# Mutations in a nanobody designed against a Streptomyces polyketide cyclase

Target, polyketide cyclase from Streptomyces: MLGNHLAALNSGEADRIAADYAEDAIVVLPGKVVAGQEAIRDAFAENGAALPGARYATLSVTESSDLLLLEWQMDAHSVSVTDGIDTFLIYEGLIHRQTSRFTPVER

Starting nanobody (the binder), numbered sequentially rather than by an antibody scheme: QVQLVESGGGLVQVGGSLRLSCVVSGSIFDEAIVGWYRQAPGKRREMVADIDDDGYANYAGSVKGRFTISRDNAKKTSYLQMNNVKPEDTGVYYCRLLFDLVYWGQGTQVTVSS

The two are predicted to dock like this:
Amino acid sequence: MLGNHLAALNSGEADRIAADYAEDAIVVLPGKVVAGQEAIRDAFAENGAALPGARYATLSVTESSDLLLLEWQMDAHSVSVTDGIDTFLIYEGLIHRQTSRFTPVER
Amino acid sequence: QVQLVESGGGLVQVGGSLRLSCVVSGSIFDEAIVGWYRQAPGKRREMVADIDDDGYANYAGSVKGRFTISRDNAKKTSYLQMNNVKPEDTGVYYCRLLFDLVYWGQGTQVTVSS
């Protein structure tokens, strides 16, 4: 599941990324909620346009049952993230709930 | 198995030049961001330069205009051309790949003498 999702992220294709989410999925970030597969697709399209050259790498995965913790790093042309951390709630091969936090650093 | 092997380090005089090489075994080189990092004694490892699969390069401010990163996908090799070197360039230089994971080489020592 997460391997396919990181490959989708690295493709930069918002429709492919969104396909990993349930129709009623919710992503929660500091101060922001993105609700529904369509809104999630649009957020990834906007994110991809803002981050040319982005490449995501896994630092660690910790899982128990349907709950997964992903630590990740990302380098793009103008921004990097070394402290990415996401929690996923996954049912039937789809992401239903996700939290995400990261600190972008200009380069 | 992905392995990164750095070479080309050694002694260089202030103002001189040195070229580092990183040879990568494995198919991921062509799609990865390859980079060079350095660590001086008692300091954190810091980014020096990186270059993505499209050829877009980034440099630390301290090396801009003096160092040039390049890559040769046919040879699975990245180069760091170090010109006009300074004492603060002394340290262990590490090759880094960012693809599905972060991969590091074992490092090569660069020592700038006056």
């Amino acid at each position: 599941m997460l391997g396919n999702h990181l490959a989708a992220l690295n493709s930069g294709e918002a429709d492919r990324i969104a396909a990993d989410y349930a129709e009623d999925a919710i992503v929660v970030l500091p101060g922001k909620v993105v609700a529904g597969q369509e809104a999630i697709r649009d957020a990834f399209a906007e994110n991809g346009a803002a981050l040319p050259g982005a490449r995501y790498a896994t630092l660690s995965v910790t899982e128990s049952s349907d709950l997964l913790l992903l630590e990740w790093q990302m380098d793009a042309h103008s921004v990097s993230v070394t402290d990415g951390i996401d929690t996923f709630l996954i049912y039937e091969g789809l992401i239903h709930r996700q939290t995400s936090r990261f600190t972008p650093v200009e380069r | 198995q992905v392995q990164l092997v750095e070479s080309g380090g050694g002694l260089v005089q202030v103002g001189g030049s040195l070229r580092l090489s990183c040879v990568v075994s494995g198919s991921i080189f062509d799609e990865a961001i390859v980079g060079w990092y350095r660590q001086a004694p008692g300091k954190r490892r810091e980014m020096v330069a990186d270059i993505d699969d499209d050829g877009y390069a980034n440099y630390a401010g301290s090396v801009k205009g003096r160092f040039t990163i390049s890559r040769d996908n046919a040879k699975k090799t990245s180069y760091l051309q170090m010109n006009n070197v300074k004492p603060e360039d002394t340290g262990v230089y590490y090759c880094r790949l960012l693809f599905d994971l972060v991969y590091w080489g074992q490092g090569t020592q660069v020592t700038v003498s006056s």

All structures and outcomes here are computed, with each effect judged from a predicted complex and none measured in the laboratory.

## 1. Asp50 to Trp

Binder Asp50, in CDR2, forms a salt bridge with target Arg107 while lying near the like charge of target Asp75. Mutation to Trp is predicted to be strongly deleterious, and the starting sequence remains the working design. The variant cannot be placed reliably on the target. Removing the repulsion apparently does not make up for losing the salt bridge, and the bulky indole may add crowding.

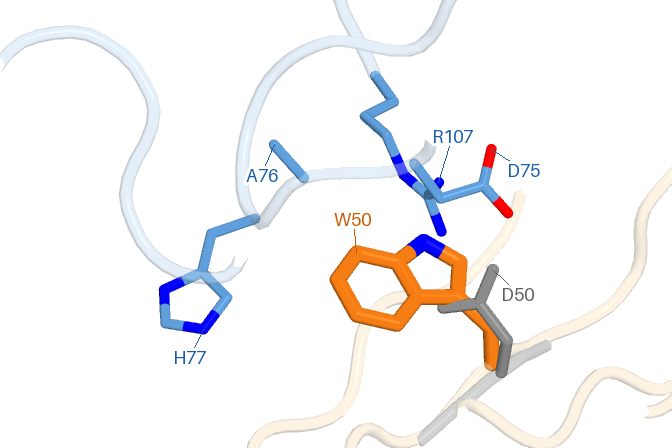
Asp50 to Trp, overlaid on the earlier pose near Asp75, His77 and Arg107, with the old side chain gray, the new one orange and target residues blue. These views use one predicted model apiece and draw its polar contacts as dashes; the discussion ignores those that don't recur across predictions.

## 2. Tyr56 to Asp

Binder Tyr56, also in CDR2, rests against His77 in a target loop. With Asp here, computed binding goes down sharply, so Tyr stays. No dependable binding arrangement emerges, probably because a short carboxylate cannot replace the broad surface that a ring presents to the histidine.

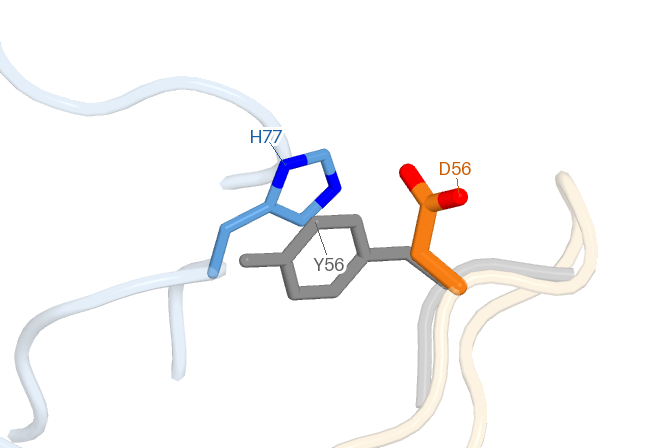
Tyr56 to Asp, overlaid on the earlier pose beside target His77.

## 3. Tyr56 to Phe

This mutation removes only the hydroxyl from the binder ring that meets target His77. The variant scores above the starting sequence and becomes the working design. Phe56 keeps the His77 contact, suggesting that the ring is the useful part, although the contacts do not explain the gain.

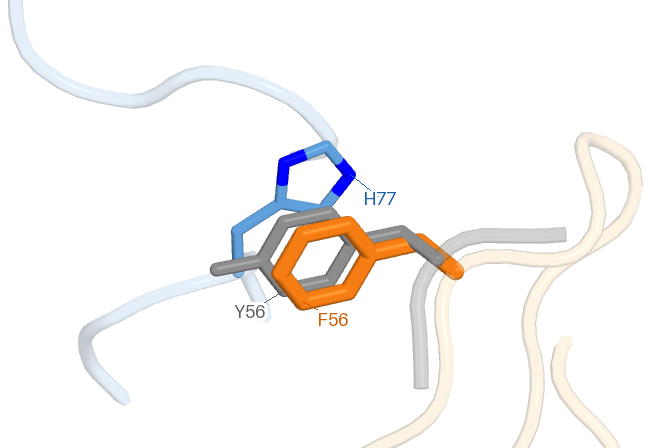
Tyr56 to Phe beside target His77.

## 4. Phe99 to Trp

In CDR3, binder Phe99 lies against Arg55 on a target strand and hydrogen bonds to it through the backbone. Trp is disfavored by the calculation and is not kept. The indole still touches Arg55, and binder Val102 gains contact with target Gln73, but the backbone hydrogen bond disappears. The larger ring may push the loop out of its preferred position.

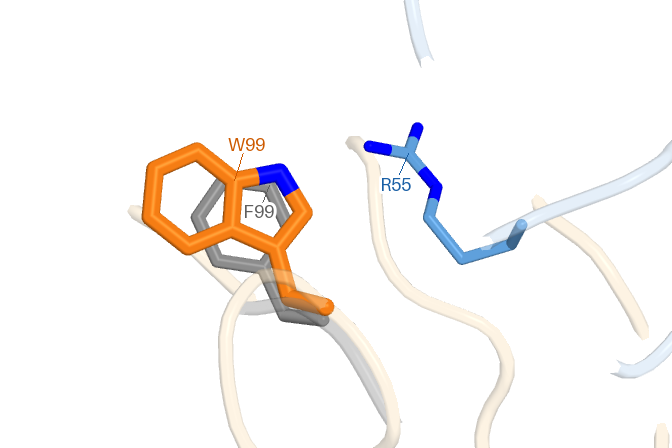
Phe99 to Trp beside target Arg55.

## 5. Val102 to Glu

Binder Val102, in CDR3, only grazes target Ala57, Thr58, Leu59 and Gln73. Glu is expected to reduce affinity greatly, leaving the working design unchanged. The modelled complex becomes too uncertain to interpret. A charge beside this uncharged, partly hydrophobic patch would plausibly lose hydration without finding a partner.

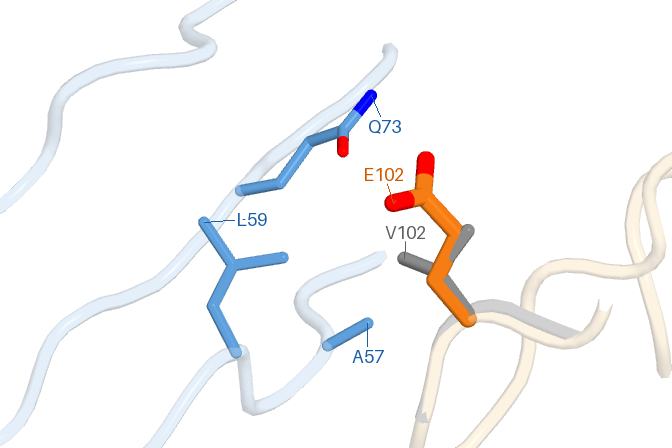
Val102 to Glu, overlaid on the earlier pose near target Ala57, Leu59 and Gln73.

## 6. Phe56 to Leu

Leu replaces the binder ring that contacts target His77 with a branched aliphatic group. The variant scores far below the working design and is discarded. It has no well-defined placement on the target. Together with the Asp result, this suggests that His77 needs a flat aromatic partner and that hydrophobicity alone is insufficient.

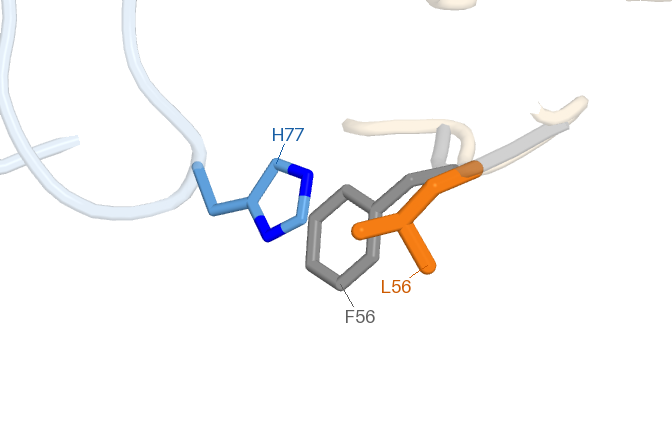
Phe56 to Leu, overlaid on the earlier pose beside target His77.

## 7. Asp100 to Arg

Binder Asp100, in CDR3, forms a backbone-to-backbone hydrogen bond with Thr58 on a target strand. Arg is strongly disfavored by the calculation, and Asp is retained. No trustworthy complex is obtained. Although Arg has the same backbone groups, its long, oppositely charged side chain may fit poorly where the two main chains approach.

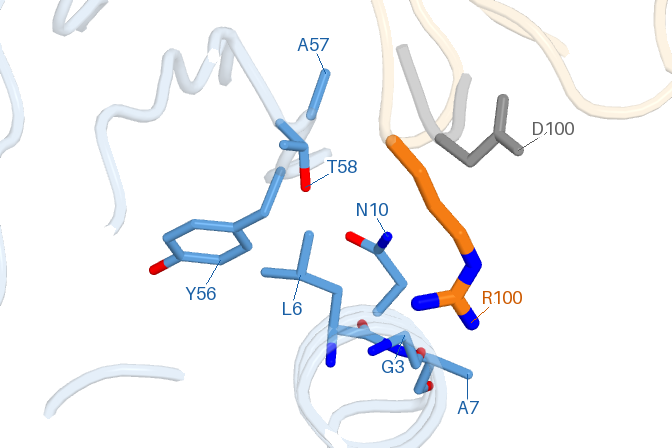
Asp100 to Arg, overlaid on the earlier pose near target Leu6, Ala7, Asn10, Tyr56 and Thr58.

## 8. Phe99 to Glu

Glu puts a negative charge in place of binder Phe99, which meets target Arg55 through close packing and a backbone hydrogen bond. Computed binding falls steeply, and the mutation is dropped. The binder's position becomes uncertain. Glu could in principle pair with arginine, but this site appears to depend on the shape of the phenyl ring.

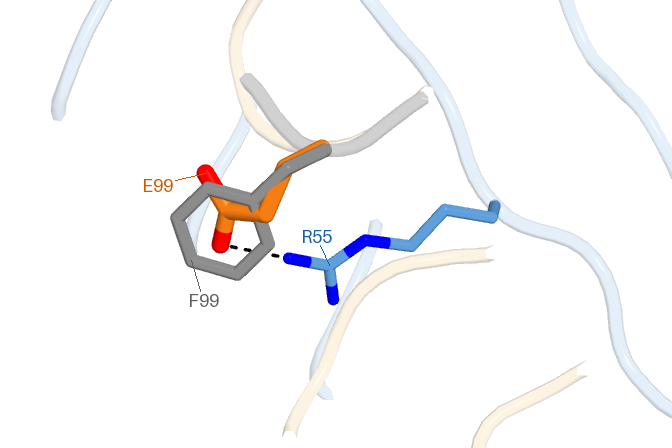
Phe99 to Glu beside target Arg55.

## 9. Leu101 to Gln

Binder Leu101, in CDR3, sits against target Thr58. Mutation to Gln is predicted to be beneficial, and the working design now carries Phe56 and Gln101. The new side chain only brushes target Ala57 and Thr58, so added contact does not explain the gain. A polar amide may suit a partly exposed position better, or may let neighboring residues settle.

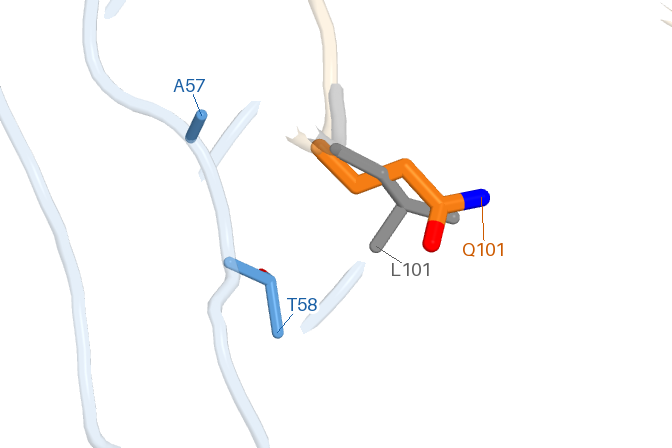
Leu101 to Gln near target Ala57 and Thr58.

## 10. Phe99 to Trp

Trp is now introduced with Gln101 present, where binder Phe99 still contacts target Arg55 and hydrogen bonds to it through the backbone. The variant scores below the working design, which keeps Phe. As in variant 4, the indole touches Arg55 but the hydrogen bond is lost, consistent with a ring too large for this loop geometry.

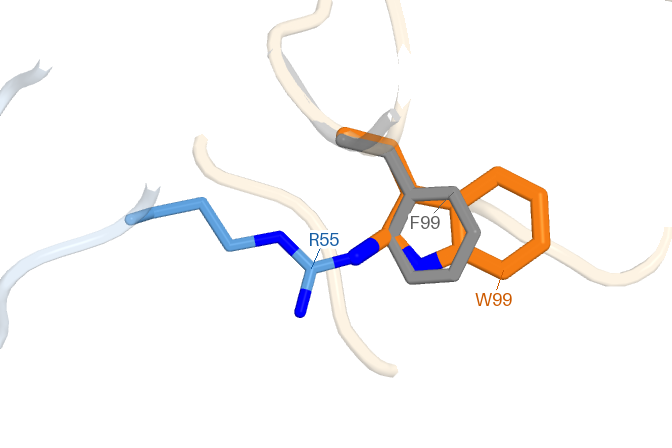
Phe99 to Trp beside target Arg55.

## 11. Val102 to Glu

In the Gln101 background, binder Val102 still makes only glancing contact with target Ala57, Thr58, Leu59 and Gln73. Glu is predicted to be highly deleterious and is rejected. The placement is again unreliable, suggesting that the tolerance for a polar group at position 101 does not extend to a charge next door.

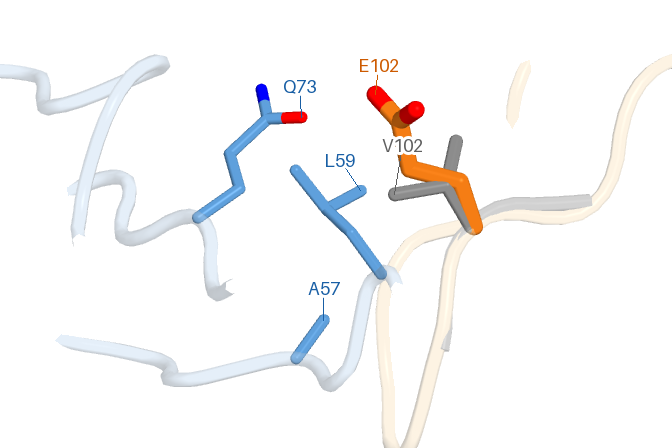
Val102 to Glu, overlaid on the earlier pose near target Ala57, Leu59 and Gln73.

## 12. Ile33 to Leu

Binder Ile33, in CDR1, nestles against the target strand residues Arg55 and Asp75. Its isomer Leu is expected to reduce affinity substantially and is not carried forward. No credible complex is modelled. Because size and hydrophobicity hardly change, the likely cause is shape: Ile branches next to the backbone, whereas Leu branches one carbon further out.

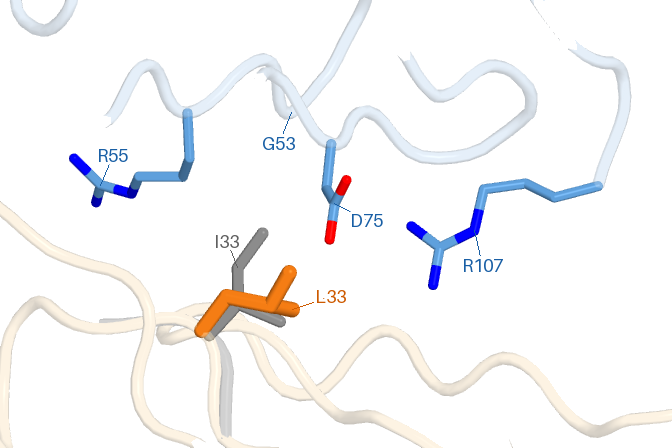
Ile33 to Leu near target Gly53, Arg55, Asp75 and Arg107.

## 13. Glu31 to Gln

Binder Glu31, in CDR1, is only lightly in touch with target Arg55 in the working design. Computed binding goes down with Gln, so Glu stays. Gln31 makes a backbone hydrogen bond to Arg55, while binder Phe99 loses its own. That exchange, or the removal of a negative charge near the arginine, may account for the decline.

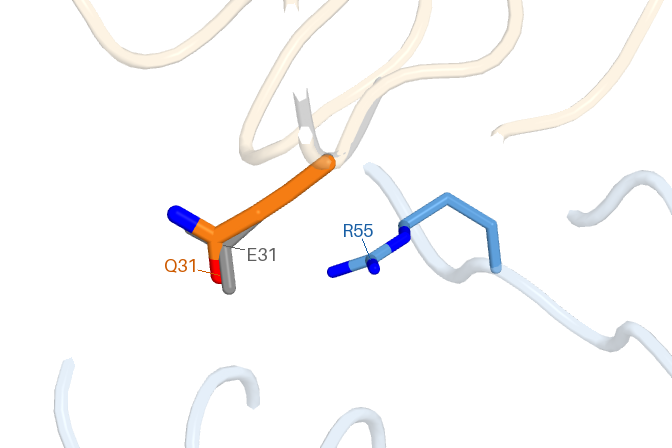
Glu31 to Gln beside target Arg55.

## 14. Asp50 to Ser

Ser offers a small, neutral replacement for binder Asp50, which pairs with target Arg107 close to target Asp75. The variant scores far below the working design and is set aside. It finds no convincing position on the target. Since small and large neutral residues both give this result, loss of the salt bridge is a likelier explanation than crowding.

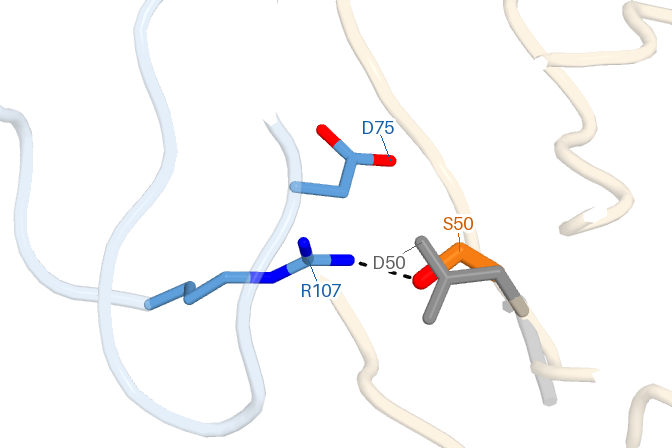
Asp50 to Ser near target Asp75 and Arg107.

## 15. Phe56 to Tyr

This mutation restores the hydroxyl to the binder ring against target His77, now with Gln101 present. Tyr is favored by the calculation, and the working design becomes Tyr56 with Gln101. The ring keeps the His77 contact and gains no evident hydrogen bond. The contacts do not explain this reversal of variant 3, and the preference between the two rings appears to depend on the surrounding sequence.

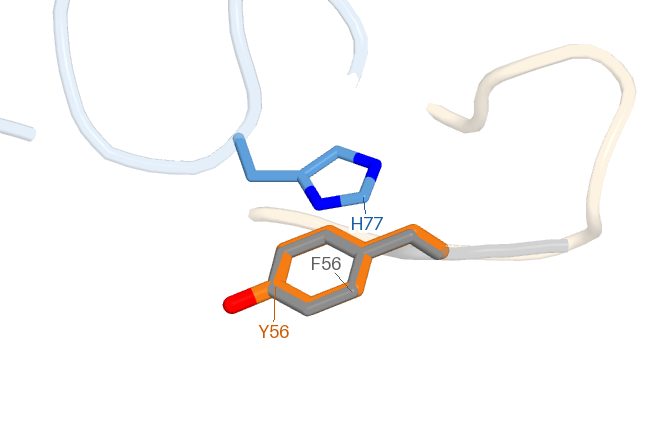
Phe56 to Tyr beside target His77.

## 16. Phe99 to Trp

With binder Tyr56 restored, Phe99 retains its packing and backbone hydrogen bond with target Arg55. Trp is predicted to be strongly deleterious here, and the working design stands. The indole loses Arg55 altogether and merely skims the target's Asn10, Tyr56 and Ala57. All three backgrounds thus point to a poor fit for the larger ring.

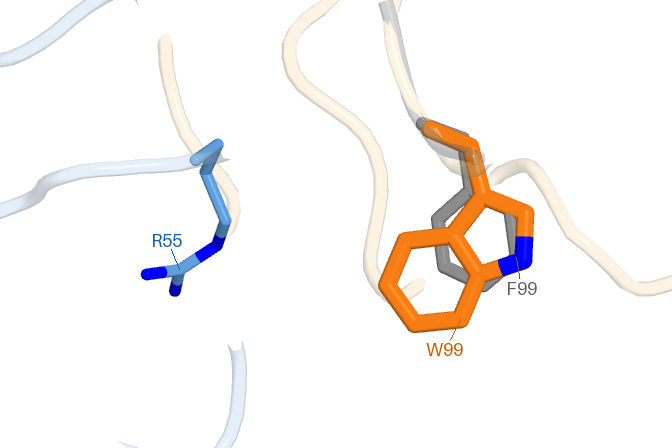
Phe99 to Trp near target Arg55.

## 17. Ile33 to Phe

Binder Ile33 now rests mainly against target Asp75. Phe is expected to reduce affinity and is not adopted. The ring reaches both Arg55 and Asp75, while binder Arg96 gains a hydrogen bond to target Gln73 and binder Val102 meets target Leu59. However, binder Glu31 loses its backbone hydrogen bond to Arg55, and binder Leu98 loses contact with Gln73. Since Leu is more damaging than the larger Phe, the preference for Ile probably reflects shape more than volume.

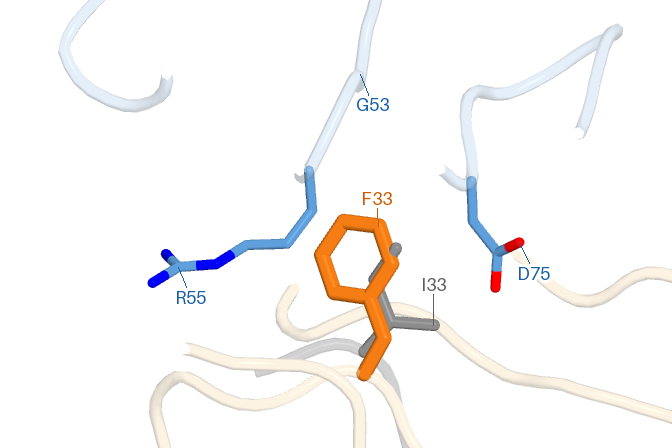
Ile33 to Phe near target Gly53, Arg55 and Asp75.

## 18. Phe99 to Gln

Gln substitutes a flexible, neutral amide for the binder ring lying against target Arg55. Computed binding drops markedly, and Phe is kept. Gln99 loses both the packing and the backbone hydrogen bond, and only brushes the target's Tyr56 and Ala57. Binder Ile33 gains contact with Arg55 and binder Arg96 hydrogen bonds to target Gln73, which binder Leu98 leaves. With Glu and Trp also disfavored, the site seems to need a ring of Phe's size.

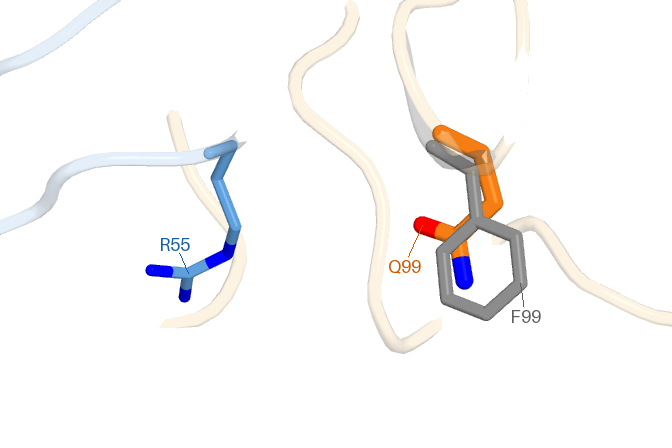
Phe99 to Gln near target Arg55.

## 19. Asp100 to Glu

Glu keeps the charge of binder Asp100, whose backbone bonds to that of target Thr58, but adds a methylene. The variant scores below the working design and is not retained. The Thr58 bond survives, yet binder Phe99 loses both interactions with target Arg55, and binder Leu98 loses target Gln73. New contacts do not compensate: binder Ile33 touches Arg55, binder Asp53 forms a salt bridge with it, and binder Arg96 hydrogen bonds to Gln73. As with Arg, a longer side chain probably disturbs the seating of CDR3.

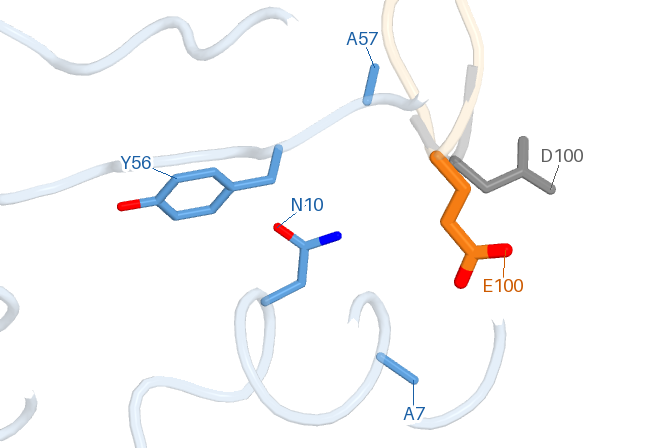
Asp100 to Glu near target Ala7, Asn10, Tyr56 and Ala57.

## The final design and what the target favors

The best design overall is variant 15: QVQLVESGGGLVQVGGSLRLSCVVSGSIFDEAIVGWYRQAPGKRREMVADIDDDGYANYAGSVKGRFTISRDNAKKTSYLQMNNVKPEDTGVYYCRLLFDQVYWGQGTQVTVSS

It scores far above the starting nanobody, although its predicted interface is only moderately confident. Because position 56 returns to Tyr, Leu101 to Gln is the sole net mutation and accounts for the computed gain. Gln101 makes no substantial target contact, while neighboring Val102 now rests against target Gln73, so the benefit may be indirect.

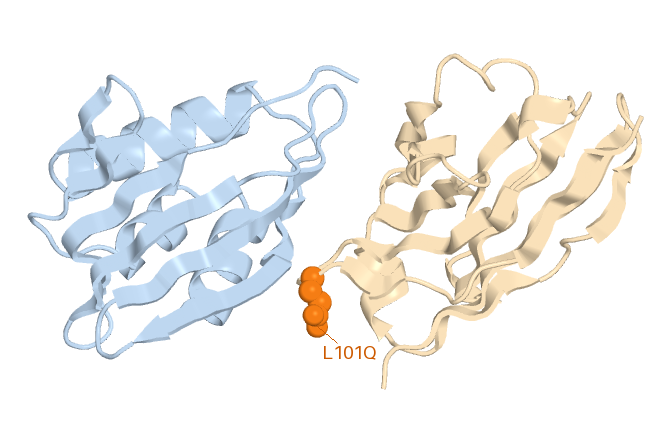
The final complex, with the target pale blue, the binder pale orange and the side chain that differs from the start, Gln101, shown as orange spheres.

On the target's strands, the predictions favor a closely fitted CDR3. Binder Phe99 covers Arg55 and hydrogen bonds to it through the backbone, and the short Asp100 pairs its backbone with Thr58. They also favor polar Gln over Leu at binder position 101, small nonpolar Val over Glu at 102, and, in CDR1, acidic Glu31 near Arg55 and β-branched Ile33 against Asp75.

At the target's loops, the predictions favor an aromatic binder residue, Tyr or Phe, at position 56 against His77, and Asp50 paired with Arg107. Other modelled contacts are untested by mutation: binder Asp52 and Asn58 hydrogen bond to His77, binder Arg96 forms a salt bridge with Asp75, and binder Leu98 spans Arg55, Ala57, Gln73 and Asp75.

The calculations argue against neutralizing binder positions 31 or 50, removing the ring at 56, reshaping 33 or 99, lengthening 100, or placing a negative charge at 102. Even conservative mutations can be costly, and new contacts offer no predicted benefit in variants that give up existing hydrogen bonds to target Arg55.